Designing a minibinder for a copper amine oxidase N-terminal domain

How can a small protein grip a surface built largely of strands, where hydrophobic side chains lie among hydroxyl groups and acids? It must cover the greasy parts while leaving the polar groups suitable partners. This is the problem posed by our target, a copper amine oxidase N-terminal domain-containing protein from Paenibacillus. None of these binders has been made or tested; all structures and binding effects are computed.

Target sequence: MKKMSALLLSLLFITPPFSSVQAEEKPLSVWLNGEQIQFGQSEPFIENGATLVPIHPLLEKLGVEVSWDEATGTVSGAKEAHSFFLHIGNTSAMANDQAVKLEAAPKFIQQVTYVPLRFVAEAVGYQVAWDPSLRQVTLTSGQVWL

Starting binder, 84 residues: DEEEEDEEEFAYYFALMAAIYRRFARRFGARRAVRMRFGRFDGQYYFRFRLDGRIYFIFAKSPRDLFRKFLRFLRRFLRRRRRQ

A model of the two together, with the target as the first chain:
Amino acid sequence: MKKMSALLLSLLFITPPFSSVQAEEKPLSVWLNGEQIQFGQSEPFIENGATLVPIHPLLEKLGVEVSWDEATGTVSGAKEAHSFFLHIGNTSAMANDQAVKLEAAPKFIQQVTYVPLRFVAEAVGYQVAWDPSLRQVTLTSGQVWL
Amino acid sequence: DEEEEDEEEFAYYFALMAAIYRRFARRFGARRAVRMRFGRFDGQYYFRFRLDGRIYFIFAKSPRDLFRKFLRFLRRFLRRRRRQ
């Protein structure tokens, strides 16, 4: 009887005293041509396997002109010959005259517009690479020297 | 019938916007790579066009409202150029 109580006490010492401290995944980071994009307090997150990011820091770094149409809930962007639009709360989008289905809908969170990173970057001619071990998204220009 | 009338109104306003755009864009040095596109997407109407080297979008819930927005855009665009 007493030996069983000693085993239960041993199990309690094995458990960490702060079991609420869990191993968290590394924060997402987004890099444009070797420079990290800073999002401030509005951090990127993943929904349905898609990386969502605040639109304004992204568009500043990508040099995309953005417009908002309140009546239709439409966000549109253009850079050079590239163009896109998407609707808040909707997975239907358009990139360079091609219909695209988004894995996660663009949305407002606390007055910040979040958009699917891959969709926006690819729509304006960037290549998107994901490193799951670093939790890092890398954006590179599509021009290749051969 | 009502579906055919909607398609005719659709075609009418798009043809009208296209004609106005082509005349206006030629005046501002539109290039052969300039493309315009309009249509329906997800229950809404859009017109994408290039003017003065930039791409613009307008969006509306009807072809008539799209046309009105396009005319307002052109008036504002002309006013800005006159100030230069």

The binder presents three strands to the target. Every substitution is in the binder, and each design is built on and compared with the running best, initially the starting sequence.

What does R48->K do in strand 2, where the arginine forms a salt bridge with target D97?

Prediction: This design is superior by the score and becomes the running best. K48 keeps the salt bridge and adds a hydrogen bond to target S83. Its compact, charged tip probably fits where it can serve both partners.

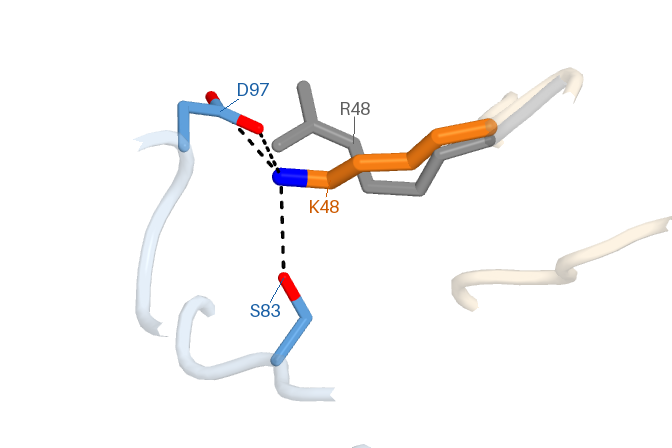
R48->K near target S83 and D97, with the old side chain gray, the new one orange and target residues blue. These views use one predicted model apiece and draw its polar contacts as dashes; the text goes by what most predictions agree on, which may be fewer bonds.

What follows from D42->N together with Q44->V? Loop residue D42 rests against target H87 and hydrogen-bonds to N90, while Q44 in strand 2 touches target T72 and bonds to its backbone.

Prediction: A stronger binder is expected, and both substitutions join K48 in the running best. N42 lies against target H87 and N90 and hydrogen-bonds to the S92 backbone. V44 gives up the glutamine's bond but contacts both T72 and H87. The neutral amide, which can donate a hydrogen bond, may help, as may valine's nonpolar, strand-friendly shape; their shares cannot be separated.

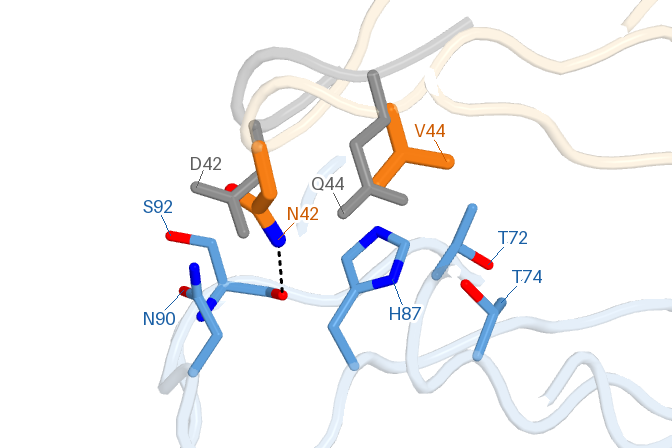
D42->N and Q44->V with target T72, T74, H87, N90 and S92.

Does F28->Y matter in helix 1, where the phenylalanine has no lasting contact with the target?

Prediction: The score is about level, so F28 stays. Tyrosine also makes no stable contact, which likely leaves its hydroxyl nothing to add.

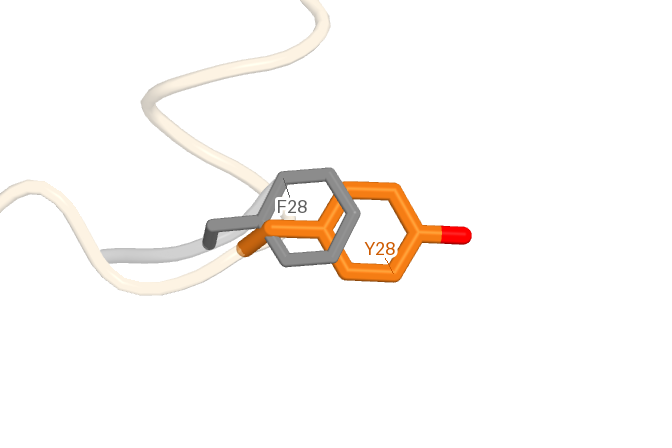
F28->Y, with no target residue near enough to draw.

How does the binder respond to F41->Q and K61->Q? In strand 1, F41 nestles among target F85, S92, A93, M94 and A99. Loop residue K61 touches target T72 and hydrogen-bonds to the A71 backbone.

Prediction: The design is expected to be a much weaker binder and is dropped. No reliable bound arrangement emerges, so new contacts cannot be assigned. Putting a polar amide on a largely hydrophobic patch is a plausible cause, though K61->Q may contribute.

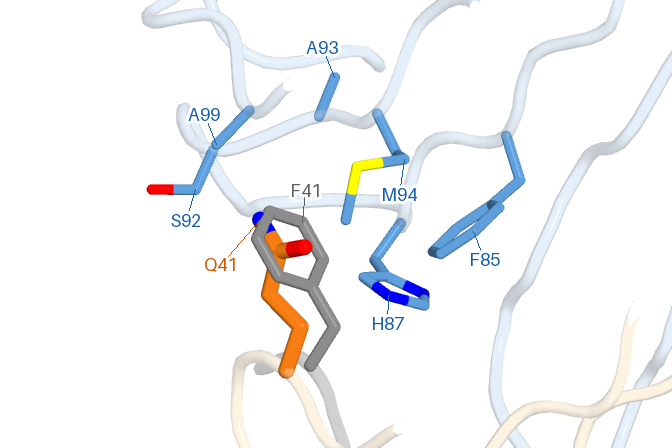
F41->Q laid onto the earlier design's pose, with target F85, H87, S92, A93, M94 and A99.

What about F59->E in strand 3, where the ring lies across target D69, T74, S76 and F85?

Prediction: This design is far inferior by the score, and F59 is retained. E59 still touches T74 but brings its negative charge close to target D69, and binder F57 loses contact with target F84. Repulsion and lost aromatic packing probably both count.

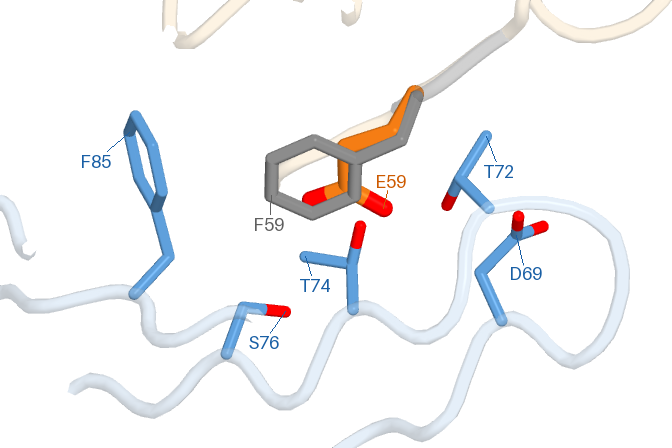
F59->E with target D69, T72, T74, S76 and F85.

What happens with R40->K and K69->R? R40 in strand 1 has no regular target partner, whereas K69 in helix 2 forms a salt bridge with target D69.

Prediction: Expected binding is essentially unchanged, and neither is adopted. K40 finds no partner either, and R69 keeps the bridge, so the charge pairing is as before.

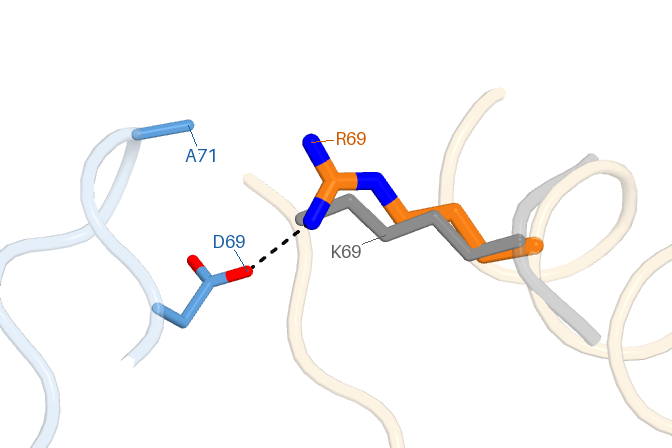
K69->R with target D69 and A71.

What is the effect of Y56->H, at a strand 3 position that does not consistently touch the target?

Prediction: The two designs are comparable by the score, and Y56 remains. Histidine gains no contact. Side chains alternate sides along a strand, so this one probably points away from the face used by binder I55 and F57.

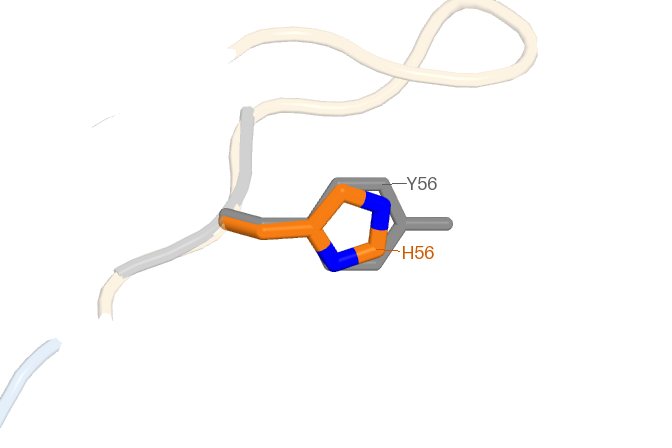
Y56->H, with no target residue within drawing range.

And if Y56->H is combined with A33->P in a loop, where neither original residue holds on to the target?

Prediction: Binding is expected to be much the same, so the running best stands. Neither new residue engages the target, and any loop stiffening by proline brings no evident benefit.

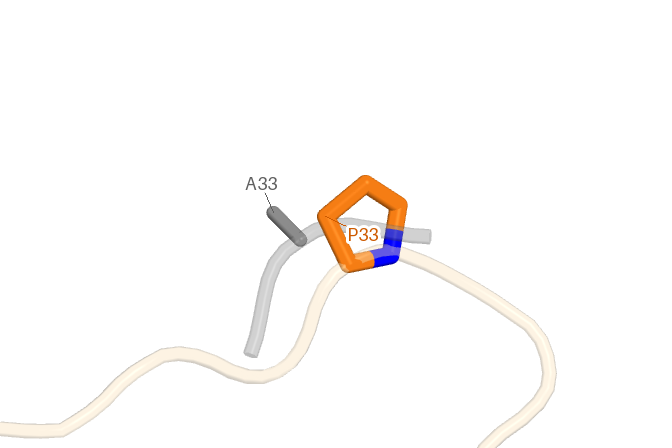
A33->P, with no target residue close enough to show.

What does F57->Y do in strand 3, where the ring meets target S76, S83, F84 and F85?

Prediction: It is neither superior nor inferior by the score, and F57 is kept. Y57 retains the other contacts and hydrogen-bonds to S83, but no longer touches F84. The gain and loss may cancel.

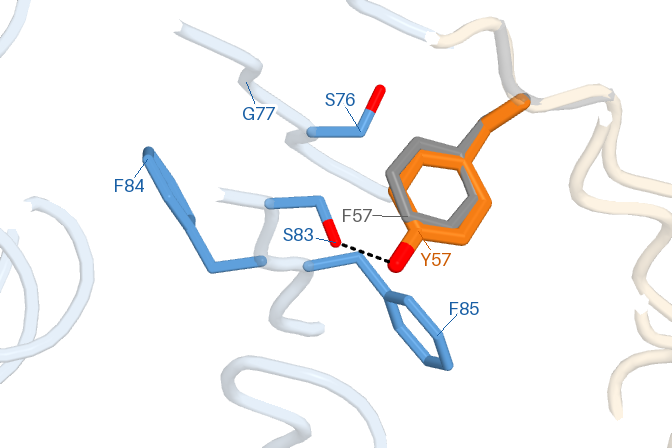
F57->Y with target S76, G77, S83, F84 and F85.

How do M36->T in strand 1 and Y45->W in strand 2 fare, given that neither old side chain has a persistent target contact?

Prediction: No clear change in binding is expected, and both are set aside. T36 and W45 also lack such contacts, which probably explains why their altered sizes matter little.

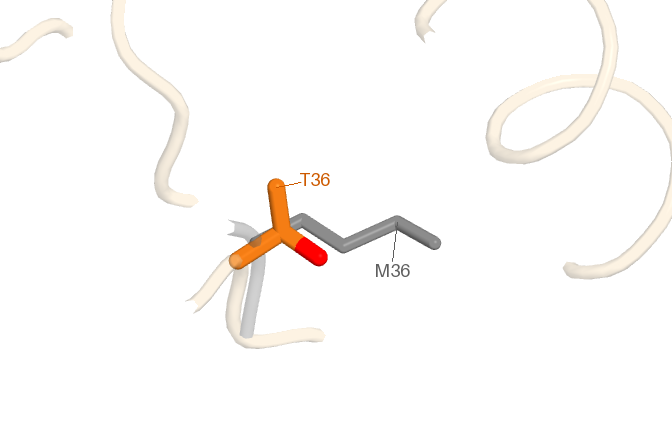
M36->T, with no target residue near enough to appear.

What comes of the loop substitutions N42->Y and K61->N? N42 touches target H87 and N90 and bonds to the S92 backbone; K61 touches target T72 and bonds to the A71 backbone.

Prediction: The score barely moves, leaving the running best in place. Y42 loses H87 but lies against N90 and S92, hydrogen-bonding to the latter. N61 loses T72 but keeps the A71 bond. Retaining a hydrogen bond at each position may suffice, although opposing effects could be hidden.

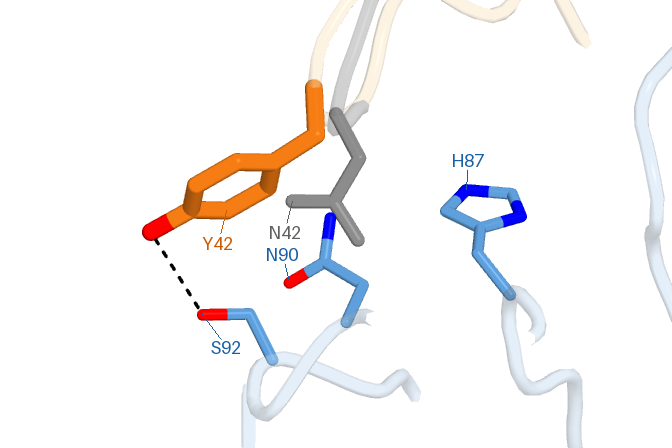
N42->Y with target H87, N90 and S92.

What does K69->R do alone, replacing the lysine paired with target D69?

Prediction: An equally strong binder is expected, roughly speaking, and K69 stays. Arginine forms the same salt bridge, suggesting that either positive side chain serves.

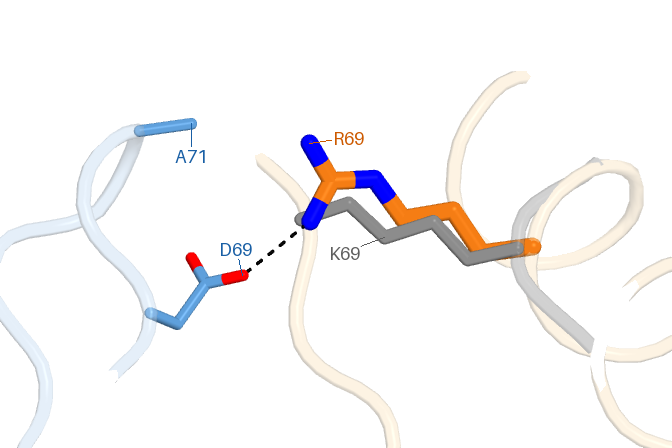
K69->R beside target D69 and A71.

Does R82->L make a difference near the end of helix 2, where arginine has no sustained target contact?

Prediction: The design is on a par by the score and is not carried forward. Leucine makes no such contact either, so the lost charge apparently matters little to the interface.

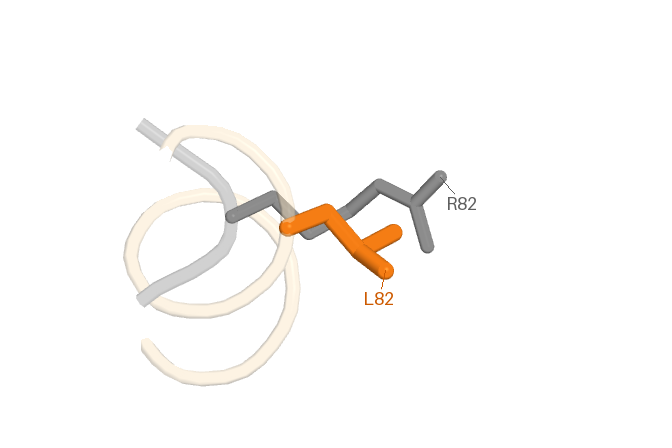
R82->L, with no target residue close enough to draw.

What results from Y46->E and F59->Y? Y46 in strand 2 leans on target F85, and F59 covers target D69, T74, S76 and F85.

Prediction: Much weaker binding is expected, and both are discarded. The model cannot place this binder with confidence. Glutamate replaces a ring with a charge beside hydrophobic F85, while tyrosine's hydroxyl may crowd its neighbors; either or both could be responsible.

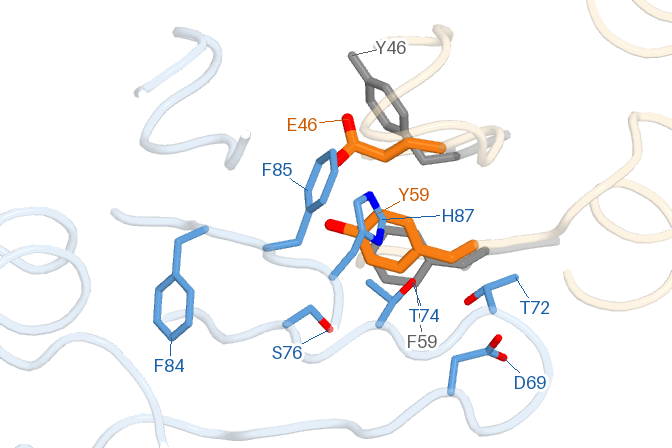
Y46->E and F59->Y laid onto the earlier design's pose, with target D69, T72, T74, S76, F84, F85 and H87.

What about K48->H, where lysine hydrogen-bonds to target S83 and forms a salt bridge with D97?

Prediction: Histidine is inferior by the score, so K48 remains. H48 makes only a hydrogen bond to D97, and binder F57 loses its contact with target F84. Being shorter and mostly uncharged, histidine probably cannot reproduce lysine's two interactions.

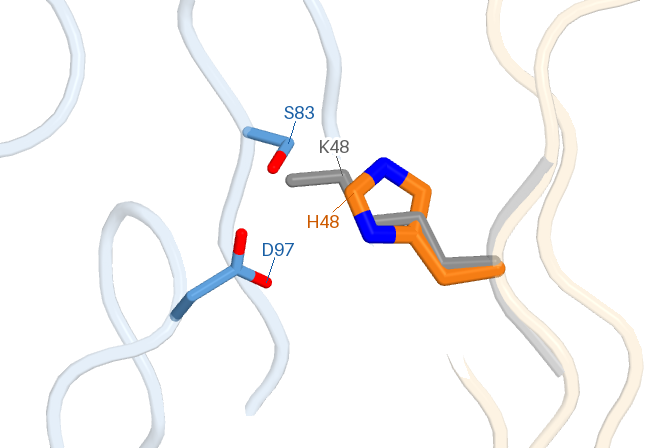
K48->H with target S83 and D97.

What do L16->I in helix 1 and A30->G in a loop do, where neither original residue regularly meets the target?

Prediction: Expected binding holds about steady, and neither is retained. The replacements likewise form no lasting contacts, and the fold seems to tolerate these modest changes.

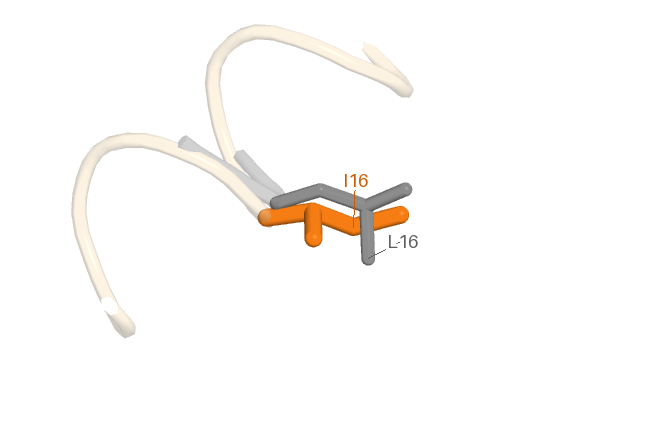
L16->I, with no target residue in drawing range.

How does F41->L fare alongside K69->R? F41 sits among target F85, S92, A93, M94 and A99, and K69 pairs with target D69.

Prediction: The result is similar by the score, and the running best is unchanged. L41 loses A99 but gains H87, binder Y46 now reaches target M94, and R69 keeps the salt bridge. Set beside the glutamine design, this suggests that position 41 needs hydrophobic bulk but not necessarily a ring.

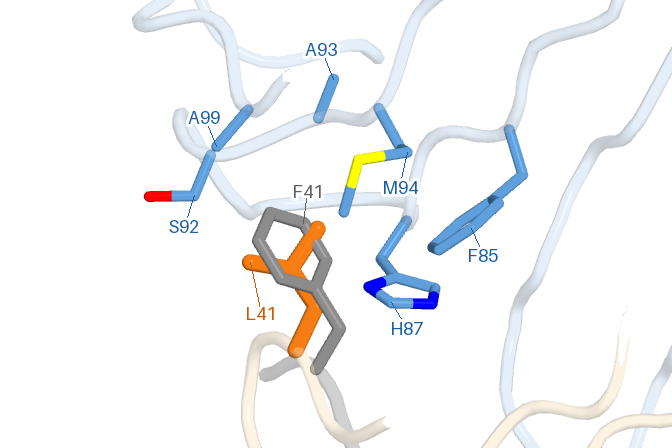
F41->L with target F85, H87, S92, A93, M94 and A99.

The overall best carries R48->K, D42->N and Q44->V. It is far superior to the start by the score, and its interface is predicted with confidence.

Final sequence: DEEEEDEEEFAYYFALMAAIYRRFARRFGARRAVRMRFGRFNGVYYFKFRLDGRIYFIFAKSPRDLFRKFLRFLRRFLRRRRRQ

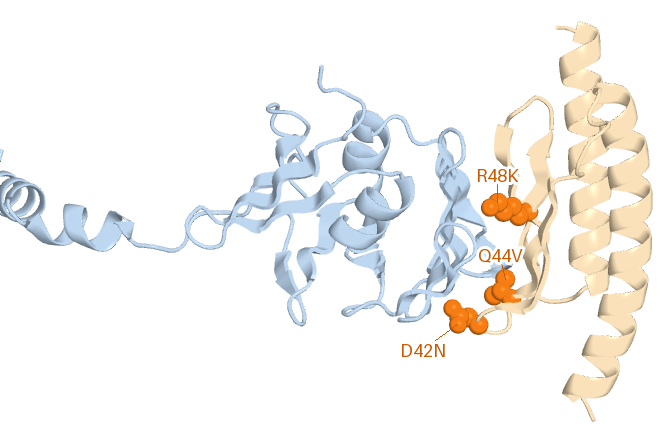
The final complex, with the target pale blue, the binder pale orange and side chains that differ from the start as orange spheres.

What does this target want? The predictions favor hydrophobic cover around target F85, supplied by binder F41, Y46, F57 and F59, with I55 against target A78, A81 and S83. Leucine appears acceptable at binder position 41, and tyrosine at 57. Around these, the predictions favor positive side chains facing the target's acids: K48 between target S83 and D97, and lysine or arginine at 69 opposite target D69. Binder R37 and R54 also pair with target D97 and E65, though neither was varied. N42 and V44 together suit the region around target T72, H87 and S92, while K61 bonds to the target's A71 backbone.

The predictions argue against glutamate at binder position 59 and histidine at 48. Glutamine at 41 and glutamate at 46 also look risky, although each appears only with a second substitution. The changes tried at positions without target contacts offer no predicted gain.